How does an antibody grip a surface that sets greasy side chains beside long, flexible positive charges? It must cover the nonpolar patches while leaving every charge in reach of water or a partner. The target here is a DNA-binding protein from Euryarchaeota, and the site is a largely helical surface with just this mixture. All structures and binding outcomes below are computed, and none comes from an assay.

Target sequence: MKREVIIDTNGLMIPGQFGIDIFMELKRLGFDSYVVPRASVRELEKISTQGRGRDSTAAKIALSLLDRCTIVEKEGFADDVIMELATSKEDTVLTSDVELKKRLCSKGVSIVQLRERTHLSL

Starting antibody Fv, the initial lead: VH: QVQLVQSGAEVKKPGESVKVSCKASGYTFKIRLIHWVRQAPGQGLEWMGWIFIHSGLEQYNEKFKGRVTITADKSTSTAYMELSSLRSEDTAVYYCARIGFYYDYWGQGTTVTVSS VL: DIQMTQSPSSLSASVGDRVTITCKASQNIDDYLAWYQQKPGKAPKLLISSADDLESGVPSRFSGSGSGTDFTLTISSLQPEDFATYFCQQDDDESLTFGQGTKVEIK

Predicted starting complex, target first:
């Protein structure tokens, strides 16, 4: 049985921003299925063309890593789609977005987050 | 610990090409963006371009476009920079580096000397 | 192209002095500016990211300030190991542009 994690836009930007192999870290934490909403892909595309230098570069890197991920084709804004996909303590989301974390925690969803700019943890 | 190990010094004549290698090591850092930056003697730093080793995504400084080719071998986590039609002003130390928001790792540098 | 202009190009100071280096961008780069230290024969080393964010392991005597076009690196009490050249670098567009450098010599 594959254990999946839903990765938000900011989570996919971590490799470009911090030089961290999030897939190796997620595998270390027991996840081997990486799910990204289509809306997050659209946000990355917007950042890659309209963002400032380092954000634009991090988004381009994130887009180039999507072949490691499964894209979920669900309509809506990225945060709303994530809230619809992650509904219980059996669901896990990688995010650094404080407001999204609060919403997910209120539903009992497990959160993976970047610690000390060096690694991921639950 | 992440290490970037570059190939050795090169002596070239004008009109020749040089290819410098940069091997990234460290299990946890296979997903790497590698910049190439050069520094002529007594001068500042000049960015040449970058490559994302995993996917081969790349970007160049327009000053060098047409003369520089940056490539990668993802199976060995090695990036390459090839500079063609060398001139004496291309004499410099060439660095590969991982540069991001909150980190940097630099190779040891590769001295390229272009003289007749 | 975003141009980065540092001043001064060199300075001499005594151990314990407060040293200030400035960097001016040709256009607004918000806080997308880094400071690097380079010692002779060595590769550069990141000191400060995002204009004022001190990197781990960098002594607290180093600090950065500024936003927009004008940025400052300060060494509050110069130490013998701080003899080096300092570069600013913008990260506001997809290319990297470095300042020409400031050489700090210790008397």
């Amino acid at each position: 049985m594959k254990r999946e994690v839903i990765i938000d836009t900011n989570g996919l930007m971590i490799p470009g921003q911090f030089g961290i192999d999030i897939f190796m870290e997620l595998k270390r934490l027991g996840f081997d299925s990486y799910v990204v909403p289509r809306a997050s892909v659209r946000e990355l595309e917007k950042i890659s063309t309209q963002g400032r230098g380092r954000d634009s570069t991090a988004a381009k890197i994130a887009l180039s890593l999507l072949d490691r991920c499964t894209i979920v084709e669900k309509e809506g804004f990225a945060d709303d789609v994530i809230m619809e996909l992650a509904t219980s303590k059996e669901d896990t989301v990688l995010t650094s977005d404080v407001e999204l974390k609060k919403r997910l925690c209120s539903k009992g969803v497990s959160i993976v987050q970047l610690r000390e700019r060096t690694h991921l943890s639950l | 610990q992440v290490q970037l190990v570059q190939s050795g010094a090169e002596v070239k004549k004008p009109g020749e090409s040089v290819k410098v290698s940069c091997k990234a090591s460290g299990y946890t850092f296979k997903i790497r963006l590698i910049h190439w930056v050069r520094q002529a003697p007594g001068q500042g730093l000049e960015w040449m371009g970058w490559i994302f080793i995993h996917s081969g995504l790349e970007q160049y400084n327009e000053k060098f476009k047409g003369r520089v080719t940056i490539t990668a071998d993802k199976s060995t986590s090695t990036a390459y920079m090839e500079l063609s039609s060398l001139r004496s002003e291309d004499t410099a130390v060439y660095y590969c580096a991982r540069i991001g928001f909150y980190y940097d790792y630099w190779g040891q540098g590769t001295t390229v000397t272009v003289s007749s | 192209d975003i141009q980065m202009t540092q001043s001064p190009s060199s300075l001499s100071a005594s151990v314990g002095d407060r040293v200030t280096i400035t960097c001016k961008a040709s256009q607004n780069i918000d806080d997308y500016l880094a400071w690097y230290q380079q010692k002779p024969g060595k590769a550069p080393k990141l000191l400060i990211s995002s204009a004022d964010d001190l990197e781990s392991g960098v002594p607290s005597r180093f600090s950065g300030s500024g936003s927009g076009t004008d940025f400052t690196l300060t060494i509050s009490s110069l130490q013998p190991e701080d003899f080096a050249t300092y570069f600013c670098q913008q990260d506001d567009d997809e290319s990297l542009t470095f300042g020409q450098g400031t050489k700090v010599e210790i008397k």

Residues are numbered sequentially along each chain, without a standard antibody scheme. Each variant is built from the current lead and compared with it.

What happens with heavy-chain Y103F and light-chain D92L? Tyr103 rests on the target's Gln17, Phe18 and Gly19, while Asp92 forms a salt bridge with target Arg52 and a backbone hydrogen bond with Gly53.

Prediction: Affinity decreases sharply, and the starting design remains the lead. The variant cannot be placed reliably on the target, so its contacts are unknown. Losing the tyrosine hydroxyl or putting a bulky leucine in a polar spot could be responsible.

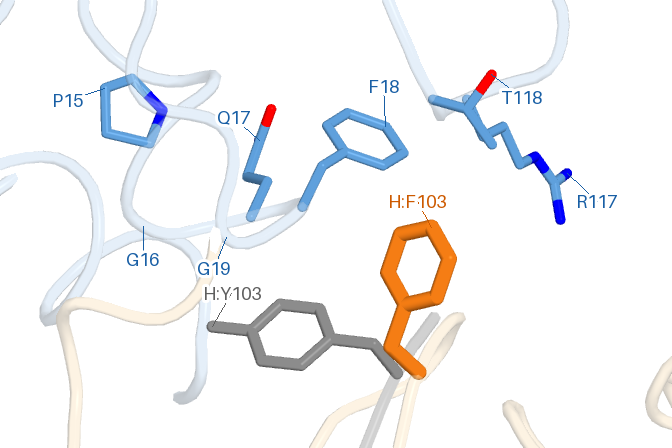
Heavy-chain Y103F beside target Gln17, Phe18 and Gly19, with the old side chain gray, the new one orange and target residues blue. Here and below, any dashes link polar atoms that lie close in one sampled model; only those that persist from model to model count as bonds in the text.

How does the antibody respond to heavy-chain L33A and Y102G? Leu33 lies against target Ile61, and Tyr102 against target Phe18 and Arg117.

Prediction: Affinity decreases, and neither mutation is kept. No dependable binding pose emerges. Both mutations remove packing surface, and glycine may also loosen the CDR-H3 loop, but their effects cannot be separated.

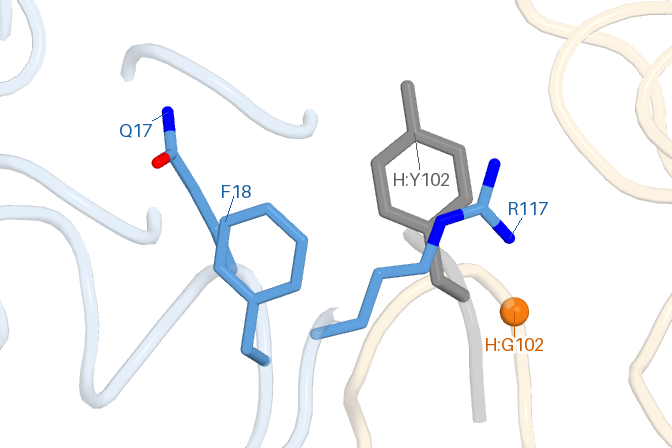
Heavy-chain Y102G, laid onto the earlier design's pose, near target Phe18 and Arg117.

What follows from heavy-chain W50Y and light-chain D91E? Trp50 covers target Thr57, while Asp91 lies along target Arg54 and shares a backbone hydrogen bond with it.

Prediction: The lead stands, because predicted affinity decreases. Tyr50 only grazes Thr57, and Glu91 gains a salt bridge with Arg54 but loses the backbone bond. Heavy-chain contacts with target Phe23 and Gly19 also disappear. The new charge pair apparently cannot make up for a looser fit.

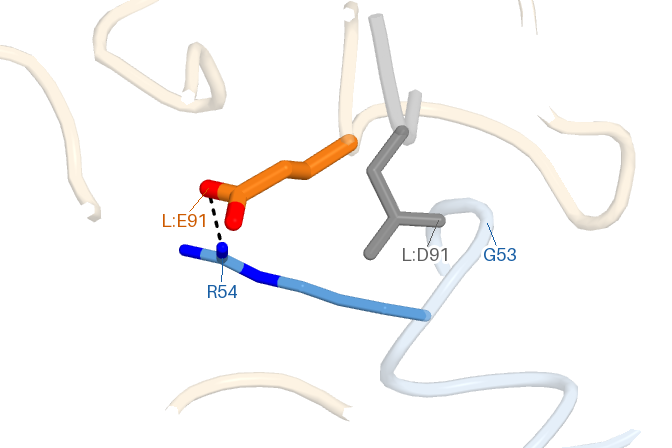
Light-chain D91E beside target Gly53 and Arg54.

What is the effect of heavy-chain Y27M, L57H and G100N? Tyr27 brushes target Met24, Leu57 leans on target Lys60, and Gly100 only skims target Gly16 and Gln17.

Prediction: A large decrease in affinity leaves the lead unchanged. The modelled pose is too uncertain to assign a cause. Histidine may suit the hydrocarbon stem of Lys60 less well than leucine, or asparagine may bury a polar group without a partner.

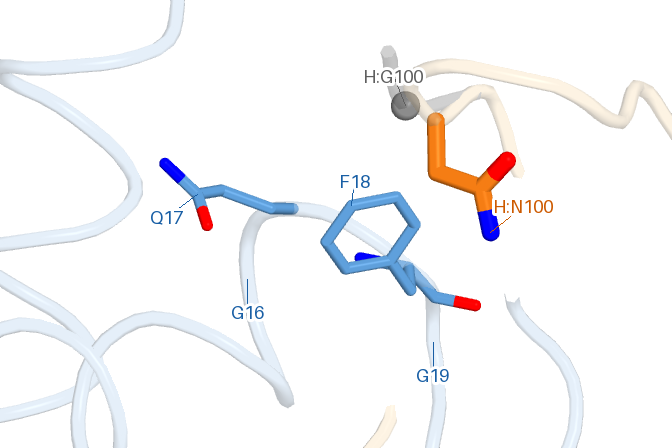
Heavy-chain G100N near target Gly16, Gln17, Phe18 and Gly19.

Where do heavy-chain R32F and G100F take the design? Arg32 has no lasting contact with the target, and Gly100 makes only its glancing approach to Gly16 and Gln17.

Prediction: Affinity increases, and both mutations enter the current lead. Phe100 settles on target Gly16, Phe18 and Gly19, while Phe32 stays off the target. Heavy-chain Tyr103 now hydrogen-bonds to the Phe18 backbone and light-chain Asp91 forms a salt bridge with Arg54, although some earlier contacts with Gly19 and Phe23 lapse. Glycines leave backbone exposed for a flat ring to cover, which probably helps, though Phe32 could contribute indirectly.

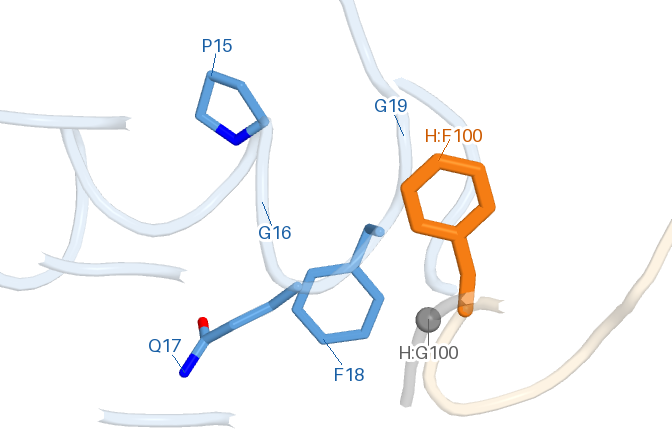
Heavy-chain G100F with target Gly16, Phe18 and Gly19.

How do heavy-chain I31M and light-chain Y32E fare together? Ile31 touches target Pro15, Asp21 and Leu65, and Tyr32 lies against target Arg52.

Prediction: Affinity is about unchanged, so neither is adopted. Met31 reaches Phe23 in place of Pro15, Glu32 makes only fleeting contacts around Arg52, and light-chain Glu94 loses its hydrogen bond to target Ser56. The mutations may offset each other, or both may be neutral.

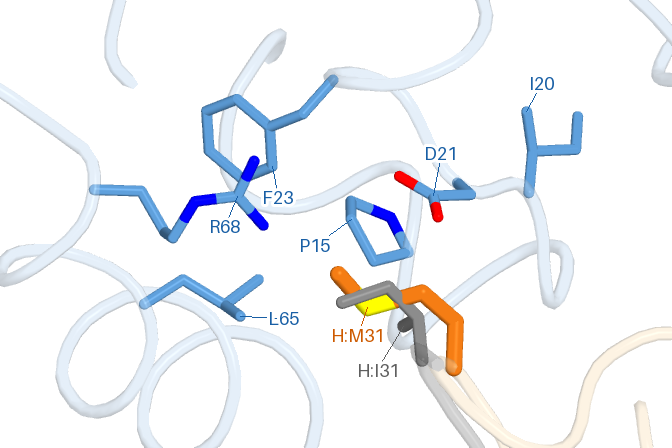
Heavy-chain I31M among target Pro15, Asp21, Phe23 and Leu65.

What comes of heavy-chain I31N and Y102D? Ile31 sits among target Pro15, Asp21 and Leu65, and Tyr102 spans target Phe18 and Arg117.

Prediction: Predicted affinity decreases, and the current lead stays. Asn31 hydrogen-bonds to Asp21 but lets go of Pro15 and Leu65, while Asp102 hardly reaches Arg117. Short polar side chains seem poor substitutes for the lost packing, even with an opposite charge nearby.

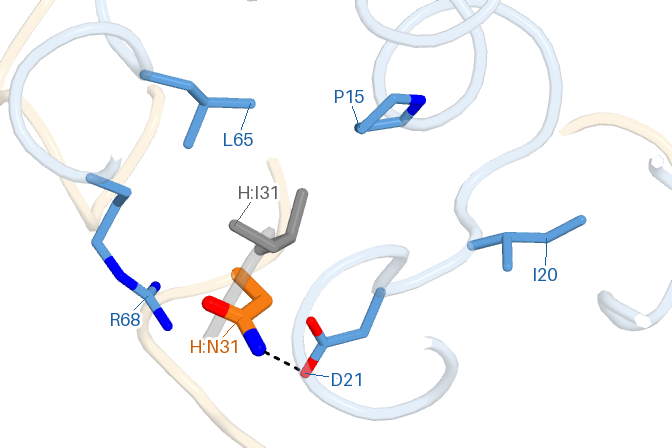
Heavy-chain I31N near target Pro15, Asp21 and Leu65.

What do light-chain I29F and D93N do? Both original residues are peripheral, with Ile29 brushing target Arg52 and Asp93 brushing target Gly53.

Prediction: Affinity holds roughly level, and the pair is set aside. Phe29 rests on Arg52, Asn93 remains loosely engaged, and light-chain Gln89 gains a hydrogen bond to Arg54. However, light-chain Asp92 loses its bonds to Arg52 and Gly53, so gains and losses plausibly cancel.

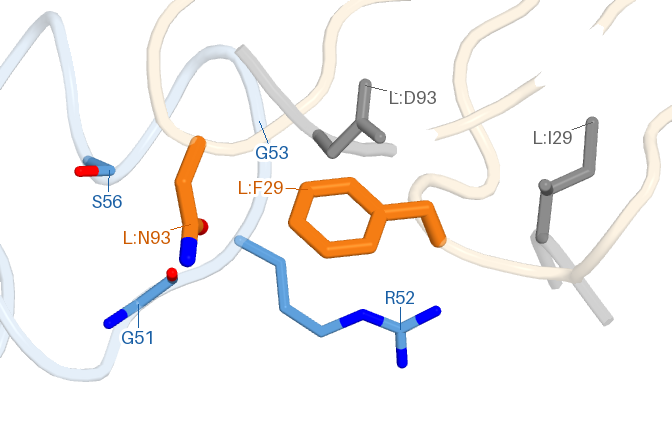
Light-chain D93N and I29F near target Gly51, Arg52, Gly53 and Ser56.

What results from heavy-chain F101E and light-chain D92A? Phe101 lies on target Arg54 and makes a backbone hydrogen bond with target Gln17. Asp92 pairs with target Arg52 and bonds to the Gly53 backbone.

Prediction: This variant becomes the current lead as predicted affinity increases. Glu101 loses the Gln17 bond but still lies along Arg54 and adds a salt bridge to it. Ala92 keeps the Gly53 bond, which needs no side chain, and heavy-chain Arg98 regains its hydrogen bond to Gly19. Glutamate probably suits Arg54 by matching both its stem and its charged tip, while the salt bridge from position 92 appears dispensable here.

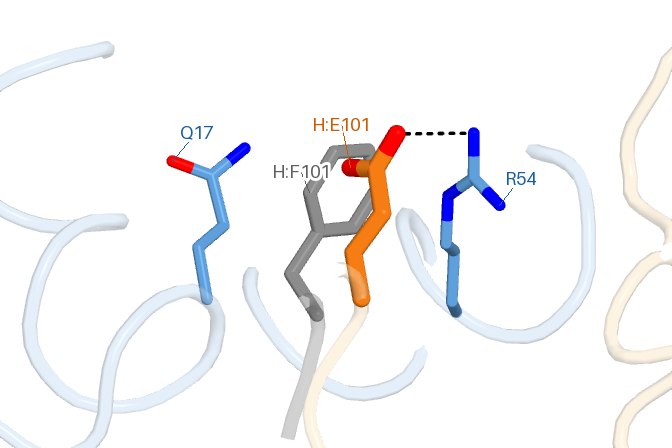
Heavy-chain F101E with target Gln17 and Arg54.

How does binding respond to heavy-chain H54E and I99F? His54 sits against target Leu65 and Arg68, while Ile99 has no persistent target contact.

Prediction: Affinity decreases, and the lead is retained. Glu54 forms a salt bridge with Arg68, and heavy-chain Lys30 forms another with target Asp21. Yet heavy-chain Ile31, Arg98 and Phe100 lose contacts with Leu65, Gly19 and Gly16, respectively. Phe99 stays off the target, but its bulk may disturb the neighboring CDR-H3 residues.

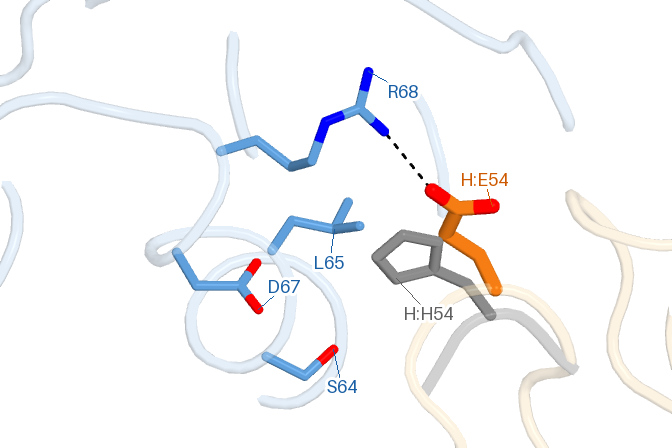
Heavy-chain H54E beside target Leu65 and Arg68.

What about heavy-chain S55T with light-chain Y32E? Ser55 hydrogen-bonds to target Ser64. In the current lead, Tyr32 touches target Arg52 and Arg54 and hydrogen-bonds to target Asp55.

Prediction: Neither mutation is carried forward, since predicted affinity decreases. Thr55 keeps the Ser64 bond and adds packing, but Glu32 scarcely engages either arginine, and heavy-chain Ile31 slips off Leu65. As before, glutamate at position 32 finds no firm partner, and Asp55 may repel it, though threonine could share the cost.

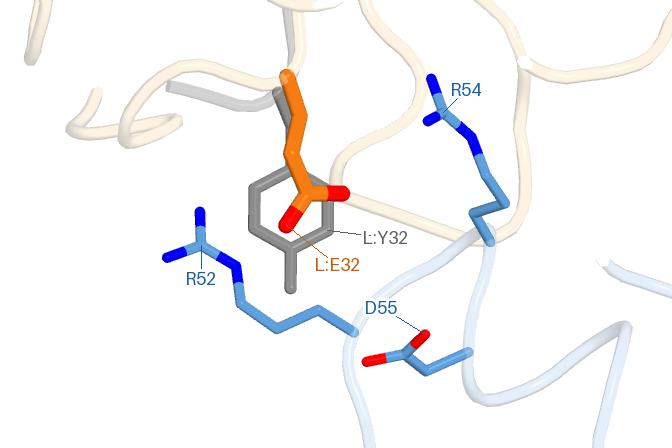
Light-chain Y32E near target Arg52, Arg54 and Asp55.

What happens when heavy-chain I31M and H54E join light-chain D52T? Ile31 touches target Asp21 and Leu65, His54 touches target Leu65 and Arg68, and Asp52 has no steady partner on the target.

Prediction: Affinity increases, and all three pass into the current lead. Met31 extends to Pro15 and Phe23 and adds a backbone hydrogen bond with Gly19, while heavy-chain residues 28 to 30 gain contacts too. Glu54 pairs with Arg68, Thr52 stays off the target, and light-chain Glu94 loses its Ser56 bond. Flexible methionine may fill the uneven nonpolar patch better. Both heavy-chain mutations appeared earlier without a gain, so their companions and background evidently matter.

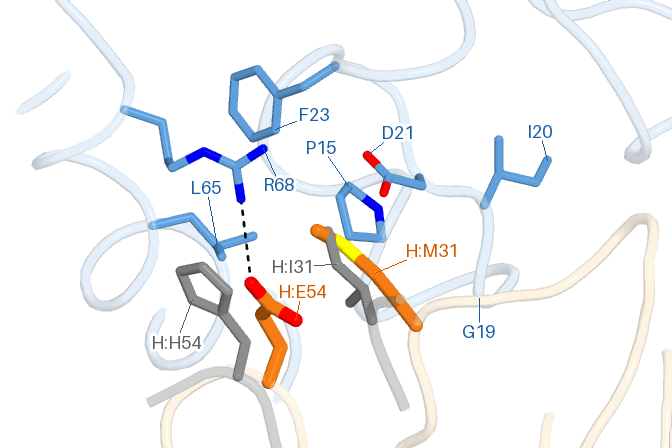
Heavy-chain I31M and H54E with target Pro15, Gly19, Phe23, Leu65 and Arg68.

What is the outcome of heavy-chain R98V and light-chain Y32Q? Arg98 now hydrogen-bonds to the backbone of target Phe18 and touches Gly19. Tyr32 contacts target Arg52, Arg54 and Asp55.

Prediction: An increase in affinity makes this the current lead. Val98 has no lasting target contact, Gln32 keeps just a hydrogen bond to Arg52, and light-chain Glu94 recovers its Ser56 bond. The contacts alone do not explain the gain. Removing a positive charge facing an arginine-rich site may help, and neutral glutamine would avoid repulsion from Asp55.

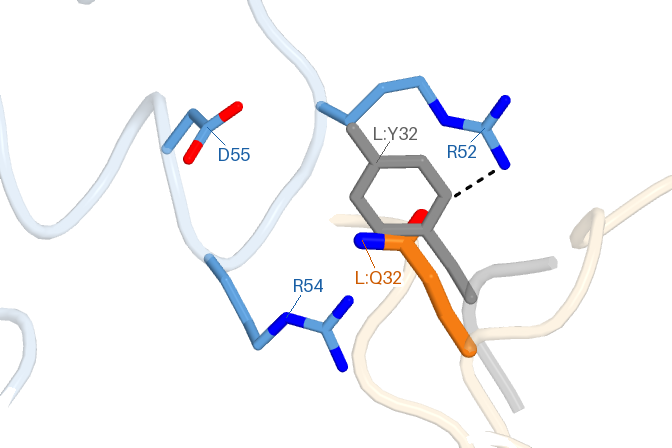
Light-chain Y32Q near target Arg52, Arg54 and Asp55.

How do heavy-chain F52A and Y102W affect binding? Phe52 covers target Ile61 and Leu65, and Tyr102 rests on target Arg117.

Prediction: Affinity decreases steeply, and both are rejected. Ala52 loses hold of the target, and heavy-chain Met31 loses its Gly19 bond. Trp102 touches both Phe18 and Arg117, so uncovering the nonpolar helix face is the likelier cause, though the mutations are not tested separately.

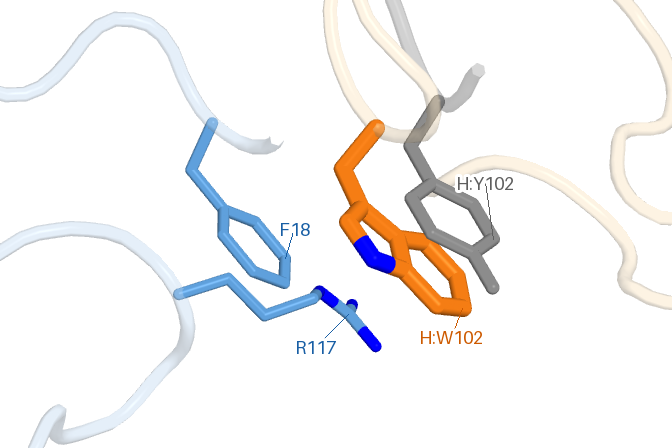
Heavy-chain Y102W beside target Phe18 and Arg117.

The best design overall carries heavy-chain I31M, R32F, H54E, R98V, G100F and F101E, with light-chain Y32Q, D52T and D92A. Its predicted affinity is far higher than at the start, and its interface is modelled with confidence.

Final sequence: VH: QVQLVQSGAEVKKPGESVKVSCKASGYTFKMFLIHWVRQAPGQGLEWMGWIFIESGLEQYNEKFKGRVTITADKSTSTAYMELSSLRSEDTAVYYCAVIFEYYDYWGQGTTVTVSS VL: DIQMTQSPSSLSASVGDRVTITCKASQNIDDQLAWYQQKPGKAPKLLISSATDLESGVPSRFSGSGSGTDFTLTISSLQPEDFATYFCQQDADESLTFGQGTKVEIK

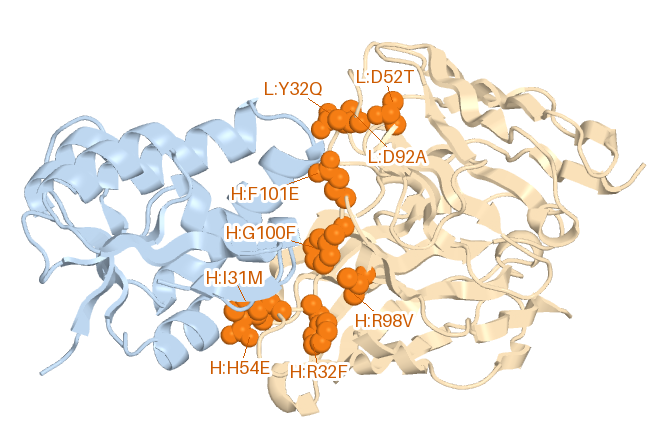
The whole final complex, with the target pale blue, the binder pale orange and side chains that differ from the start as orange spheres.

What, then, does this target want? Because mutations always arrive in groups, the role of each is an inference. The predictions favor substantial nonpolar cover from the heavy chain: Met31 over target Pro15 and Leu65, Leu33 and Phe52 over Ile61, Trp50 over Thr57, Leu57 along Lys60, and Phe100 across Gln17 to Gly19. They also favor keeping heavy-chain Tyr102 against Arg117, Tyr103 bonded to the Phe18 backbone, and Ser55 bonded to Ser64.

Around this core, they favor acids that can reach the target's positive charges. Heavy-chain Glu101 and light-chain Asp91 meet Arg54, heavy-chain Glu54 meets Arg68, and light-chain Asp30 and Glu94 meet Arg52 and Lys60. Neutral residues suffice at heavy-chain 98 and light-chain 32 and 92. The predictions argue against shrinking the nonpolar anchors, swapping them for short polar groups, or adding an acid merely because an arginine is nearby.